Substitutions in a nanobody against a DUF4864 protein

A tyrosine on a strand of the target, a DUF4864 domain-containing protein from Aliiroseovarius, sits where two loops of the starting nanobody meet. All structures and binding effects here are a model's predictions, not measurements.

Target sequence: MRFPTSLLLAMALMLSPAYAQEQSIEDVISSQIDAFGAQDADKAFSYASPTIQSLFGTPEAFGMMVQNGYPMVQNPAELEYVDQITNGSYTLQRLRIQDQSGQDHWFAYEMIVIDGDWRINGVYRIGPIGLSA

Starting nanobody: QVQLVESGGGLVQAGGSLRLSCAASGRTSNIRIMGWFRQAPGKERESVAAIIARHDVPHYADSVKGRFTISRDNSKNTVYLQMNSLKPEDTAVYYCAAQTGPFGFDEDEIDYWGQGTQVTVSS

Here is the predicted structure of the unmutated complex.
Amino acid sequence: MRFPTSLLLAMALMLSPAYAQEQSIEDVISSQIDAFGAQDADKAFSYASPTIQSLFGTPEAFGMMVQNGYPMVQNPAELEYVDQITNGSYTLQRLRIQDQSGQDHWFAYEMIVIDGDWRINGVYRIGPIGLSA
Amino acid sequence: QVQLVESGGGLVQAGGSLRLSCAASGRTSNIRIMGWFRQAPGKERESVAAIIARHDVPHYADSVKGRFTISRDNSKNTVYLQMNSLKPEDTAVYYCAAQTGPFGFDEDEIDYWGQGTQVTVSS
């Protein structure tokens, strides 16, 4: 009758004091990427926003889109979370994914809260981050 | 459904400045990203700058960082590209682009293109 302490602590980082814990933005993104790597389309789809879920209709269609267009998110060699930019109810998480060939890919993940949980609402390809001015 | 109209191109000497405008009309509420691509003679069309509409966050190609600035006006129907310190290598047709889909910002993901405006930078 014990709850995993790490899950409870993770949920507290994202929500008001009425909640024990929930996954942070980084945890949600990492969990979806891990689900893609495990070929668990149902779990990967569960992190998508209702808008994305409606667009693809099924976990299988969503998984095929990622497999065909974004293979670097299925088996990354490295992830680096860079920064977050918030505007109203939306937060943009910028990050770098290194693929197994060593090539870097830069993304902006648009994150929203649905029923107390962070969900992925968009994934935009961007140029390298850490540049100036 | 969406029409994009560029303006502001022209001939300028190296080191000069130009400001491009892109006016969007039609069903603009679903646009997630607006930006600029360019195509020099004999080259593939390449992304230059983009702005994520919901956040007003700009992104730039390495070749233009520090020289070009993308912005969107408060009405959110017009996107600008301020081009400073222009070089002959910036000579190209510049295209406004808009995307409604939630993924990417590659040429294949662009739903709407403008007609293009010529920028010529003389040495």

Numbering is sequential along each chain, with no antibody scheme. The binder's CDR1 and CDR2 share that tyrosine, the target's Tyr124, while CDR3 lies between the target's helices and its Val123. The starting nanobody is our first baseline.

The first mutant carries Arg32Tyr in CDR1. The arginine rests on the target's Tyr124 and hydrogen bonds to it and to the Asn121 backbone. The substitution likely disfavors complex formation strongly. The model cannot place the mutant reliably, perhaps because a rigid ring cannot reproduce arginine's reach and hydrogen bonding.

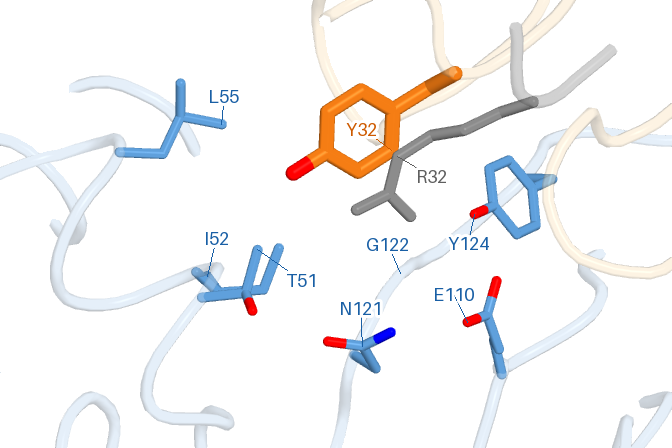
Arg32Tyr near the target's Glu110, Asn121 and Tyr124, with the old side chain gray, the new one orange and target residues blue. Dashes in these pictures mark polar contacts in a single prediction; only those that persist from model to model count as bonds in the text.

His55Lys, in CDR2, replaces a ring lying against the target's Tyr90, Leu92 and Glu110. The predicted binding verdict: much worsened. No dependable pose emerges. Although lysine could in principle pair with Glu110, a flexible, charged chain may cover this partly hydrophobic patch poorly.

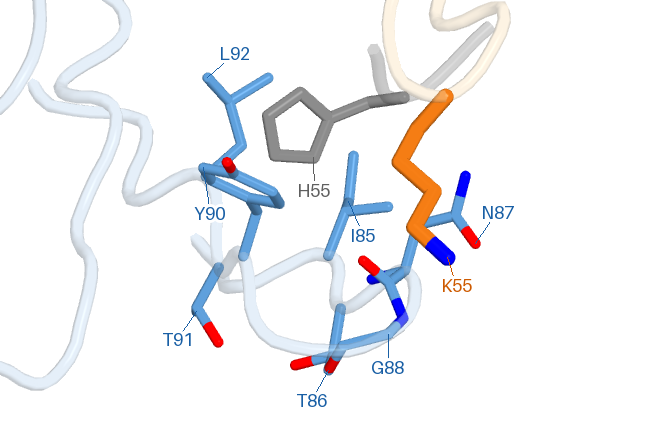
His55Lys, laid onto the baseline's pose, near the target's Ile85, Tyr90 and Leu92.

Arg32His returns to the arginine that bonds to the target's Asn121 and Tyr124. Following this substitution, the binder is expected to bind far more weakly. Histidine still touches Tyr124 but makes neither hydrogen bond, probably because it is too short. The binder's Lys65 also loses its bond to the target's Pro128 backbone.

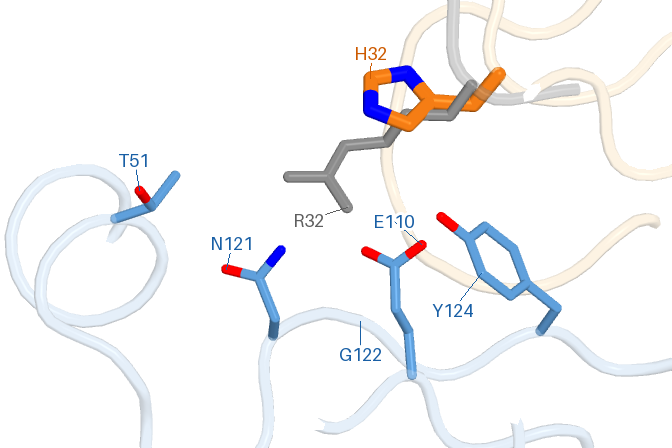
Arg32His beside the target's Glu110, Asn121 and Tyr124.

The next mutant combines Arg54Tyr in CDR2 with Phe105Ala and Asp106Lys in CDR3. Arg54 forms a salt bridge with the target's Glu110 and hydrogen bonds with Tyr90 and Asn87, while the other two only graze Arg125. The combination likely disfavors complex formation heavily. The pose shifts: Tyr54 just brushes the target's Asn87, Lys106 brushes Gly69, and Ala105 has no lasting contact. Losing the salt bridge is a plausible cause, but the three effects cannot be separated.

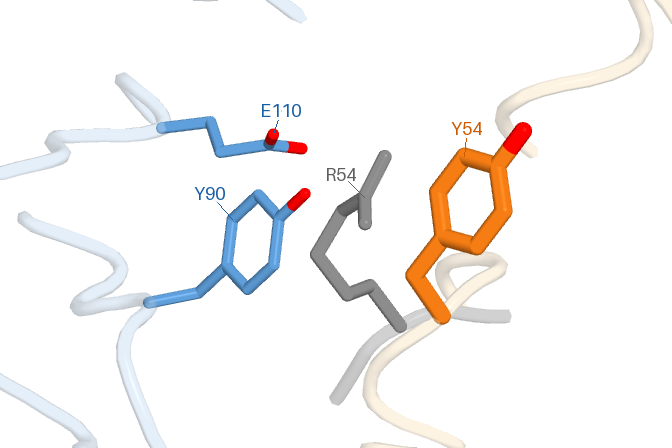
Arg54Tyr beside the target's Tyr90 and Glu110.

Phe105Trp enlarges the CDR3 ring that skims the target's Arg125. The computed verdict on binding: improved. Tryptophan touches Arg125 just as lightly, so the contacts do not explain the gain, though a larger ring might support the loop's shape. This mutant becomes the baseline.

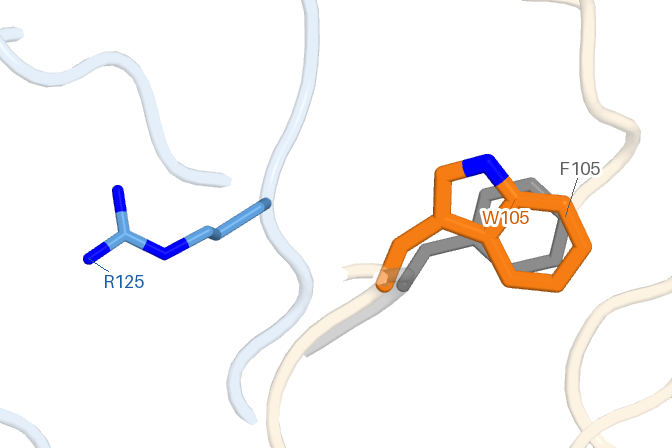
Phe105Trp beside the target's Arg125.

Trp105Asp puts a small acid in place of that ring at the edge of the target's Arg125. The binder is now predicted to bind much more weakly, and the model settles on no trustworthy complex. Aromatic bulk seems to matter more here than a charge complementary to the nearby arginine.

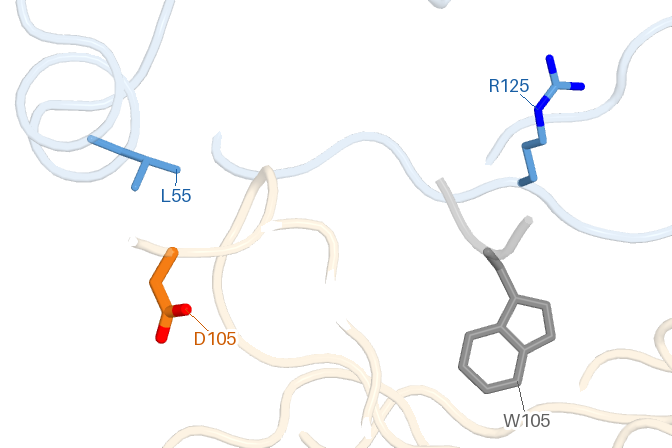
Trp105Asp, laid onto the baseline's pose, near the target's Leu55 and Arg125.

Glu109Asp shortens a CDR3 acid that has only glancing contact with the target's Tyr70. This likely favors complex formation. Aspartate keeps both the charge and the faint contact, leaving no evident reason for the gain. The substitution joins Trp105 in the baseline.

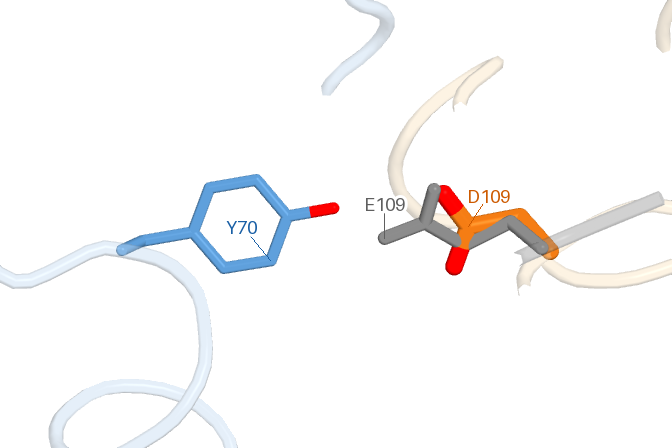
Glu109Asp beside the target's Tyr70.

Gly104Ala adds a methyl group where the CDR3 backbone hydrogen bonds to the target's Tyr70 and to the backbone of Val123 and Arg125. The modelled verdict: binding is greatly worsened. Alanine leans on Tyr70 and keeps the bonds to Tyr70 and Val123, but the one to Arg125 disappears. Close backbone pairing probably needs the room or flexibility that glycine provides.

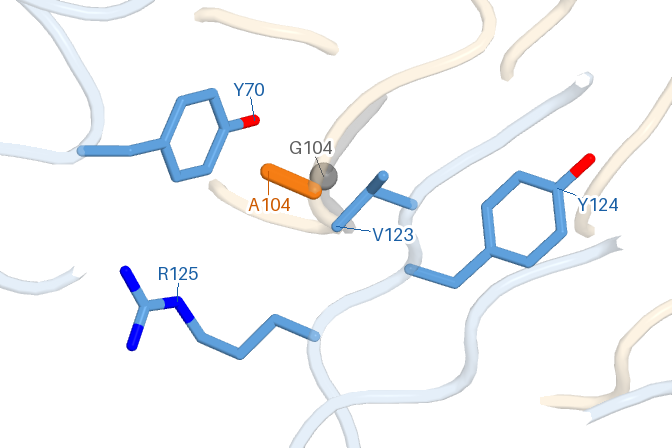
Gly104Ala among the target's Tyr70, Val123, Tyr124 and Arg125.

Ile52Leu moves a branch point in the CDR2 side chain that nestles against the target's Leu92 and Tyr124. Following the change, the binder is predicted to bind more weakly. Leucine keeps both neighbors and adds the target's Ile126, but the binder's Asp62 leaves the target's Pro128, and its Phe103 leaves the target's Phe62. The different shape may nudge the whole binder out of its best fit.

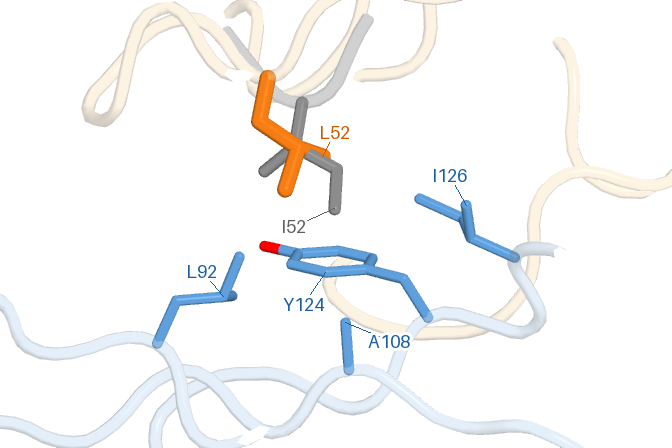
Ile52Leu among the target's Leu92, Ala108, Tyr124 and Ile126.

His55Tyr replaces a histidine that, in this baseline, contacts the target's Tyr90, Leu92 and Glu110 and hydrogen bonds to the backbone of the first two. It likely leaves complex formation about unaffected. Tyrosine spreads onto Ile85, Asn87 and Thr91 and bonds to Glu110, but gives up the backbone bonds, and the binder's Val57 loses touch with Leu92. Gains and losses may cancel, and the baseline keeps histidine.

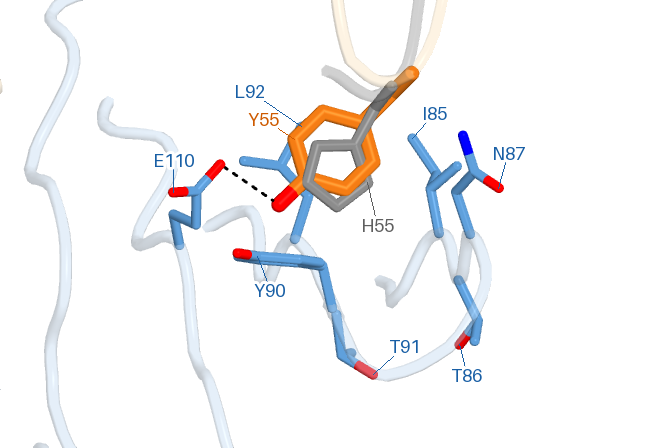
His55Tyr against the target's Ile85, Asn87, Tyr90, Leu92 and Glu110.

Arg32Asn substitutes a short amide for the arginine, which by now forms a salt bridge with the target's Glu110 alongside its bonds to Asn121 and Tyr124. The predicted verdict: binding is worsened. Asparagine merely rests on Tyr124. The binder's His55 picks up a hydrogen bond to Glu110, apparently too little to make up for the arginine's charge and length.

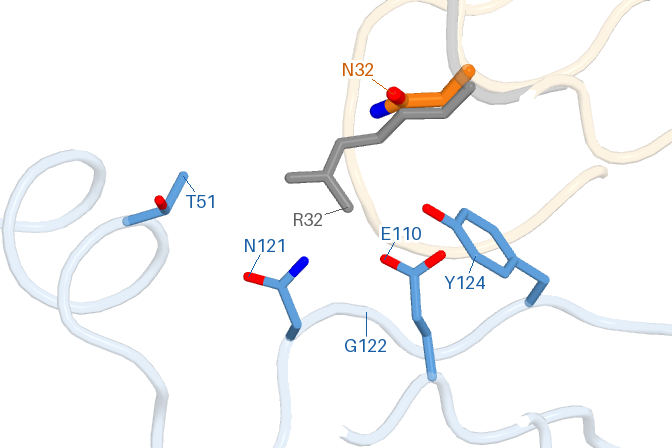
Arg32Asn near the target's Glu110, Asn121 and Tyr124.

Arg32Ile makes the same position hydrophobic, again replacing the side chain that links the target's Glu110, Asn121 and Tyr124. This binder is expected to bind more weakly than the baseline. Isoleucine retains only the nonpolar contact with Tyr124. Histidine and asparagine also touch that ring, which suggests that arginine's advantage lies in its charged tip.

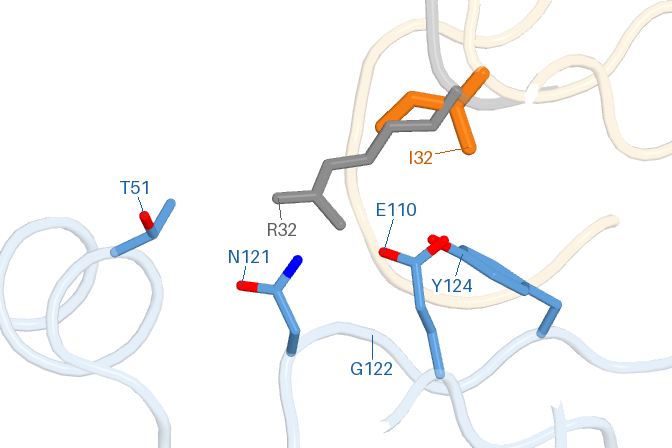
Arg32Ile near the target's Glu110, Asn121 and Tyr124.

Another mutant brings together Ile33Val, His55Phe and Phe103Ile, one in each CDR. Ile33 touches the target's Tyr124, and His55 lies on Tyr90, Leu92 and Glu110. Phe103 sits among the target's Ile52, Phe56, Phe62, Met65, Tyr70 and Val123. Together, the substitutions likely favor complex formation, and all three enter the baseline.

Val33 stays on Tyr124. Phe55 covers the same broad patch that tyrosine did, without hydrogen bonds, and Ile103 keeps all its predecessor's neighbors except the target's Ile52 and Phe62. The binder's His59 gains a bond to the target's Arg94, while Gly104 loses its bond to Tyr70. A better overall hydrophobic fit is plausible, but no single substitution can be credited.

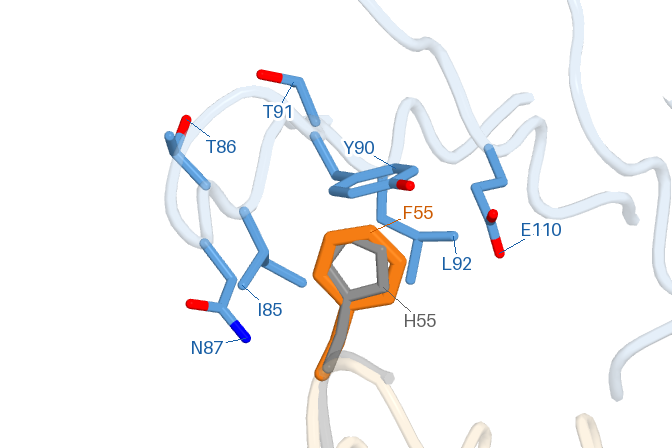
His55Phe against the target's Ile85, Asn87, Tyr90, Leu92 and Glu110.

Arg32Pro, His59Phe and Ile103Arg also arrive together. Arg32 ties into the target's Glu110, Asn121 and Tyr124; His59, in CDR2, bonds to Arg94 and touches Ile126; Ile103 nestles among Phe56, Met65, Tyr70 and Val123. The computed binding verdict: severely worsened. Pro32 scarcely reaches Tyr124, Phe59 keeps only Ile126, and Arg103 leaves the pocket for the target's Leu55. CDR3 also loses backbone bonds from Pro102 to Val123 and from Gly104 to Arg125. The lost polar contacts and a charge ill suited to a hydrophobic pocket could each contribute.

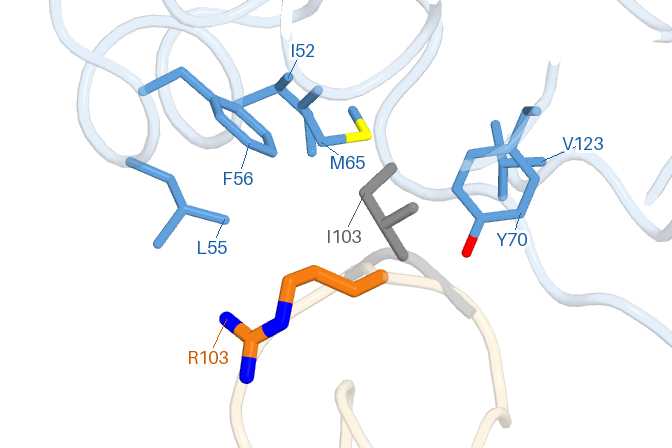
Ile103Arg near the target's Leu55, Phe56, Met65, Tyr70 and Val123.

Ile52Thr makes the binder residue on the target's Leu92 and Tyr124 smaller and more polar. Following this substitution, weaker binding is predicted. Threonine only grazes Leu92 and Ile126, and the binder's His59 and Lys65 lose their bonds to the target's Arg94 and Pro128. Taken with the leucine mutant, this suggests that both isoleucine's shape and its hydrophobic bulk matter.

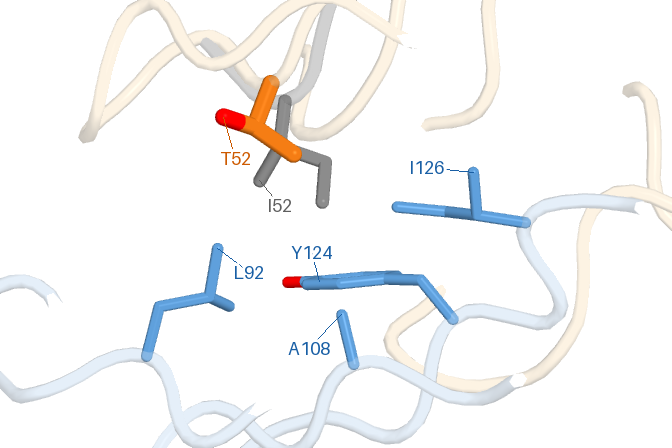
Ile52Thr among the target's Leu92, Ala108, Tyr124 and Ile126.

The best design overall carries Ile33Val, His55Phe, Phe103Ile, Phe105Trp and Glu109Asp. It is predicted to bind far better than the starting nanobody, with a confidently modelled interface in which its Asp106 forms a salt bridge with the target's Arg125.

Final nanobody: QVQLVESGGGLVQAGGSLRLSCAASGRTSNIRVMGWFRQAPGKERESVAAIIARFDVPHYADSVKGRFTISRDNSKNTVYLQMNSLKPEDTAVYYCAAQTGPIGWDEDDIDYWGQGTQVTVSS

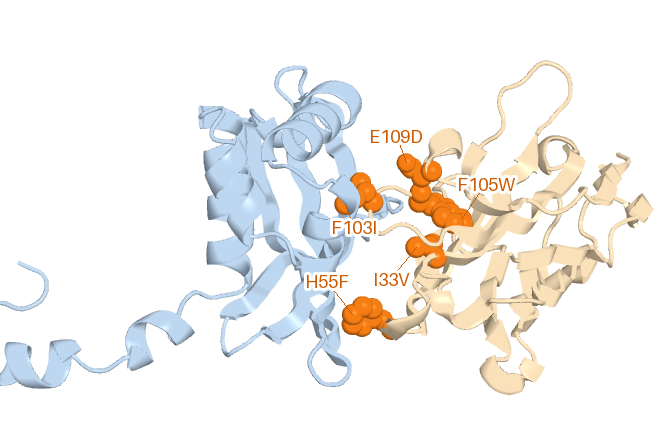
The whole final complex, with the target pale blue, the binder pale orange and the side chains that differ from the start as orange spheres.

For this target, the predictions favor arginine at binder position 32, reaching the target's Glu110, Asn121 and Tyr124, and isoleucine at binder position 52, against Leu92 and Tyr124. Binder position 55 suits a ring over the patch around Tyr90 and Leu92. Glycine at 104 lets CDR3 pair with the backbone of the target's Val123 and Arg125, and tryptophan at 105 and aspartate at 109 are preferred for reasons the contacts leave open. Arg54, His59 and a hydrophobic residue at 103 also carry the binder's side of the interface, though they change only in combinations, so that evidence is less direct. The predictions disfavor replacing Arg32, reshaping the binder's Ile52, adding even a methyl at 104, and placing lysine at 55 or aspartate at 105, despite the opposite charges nearby.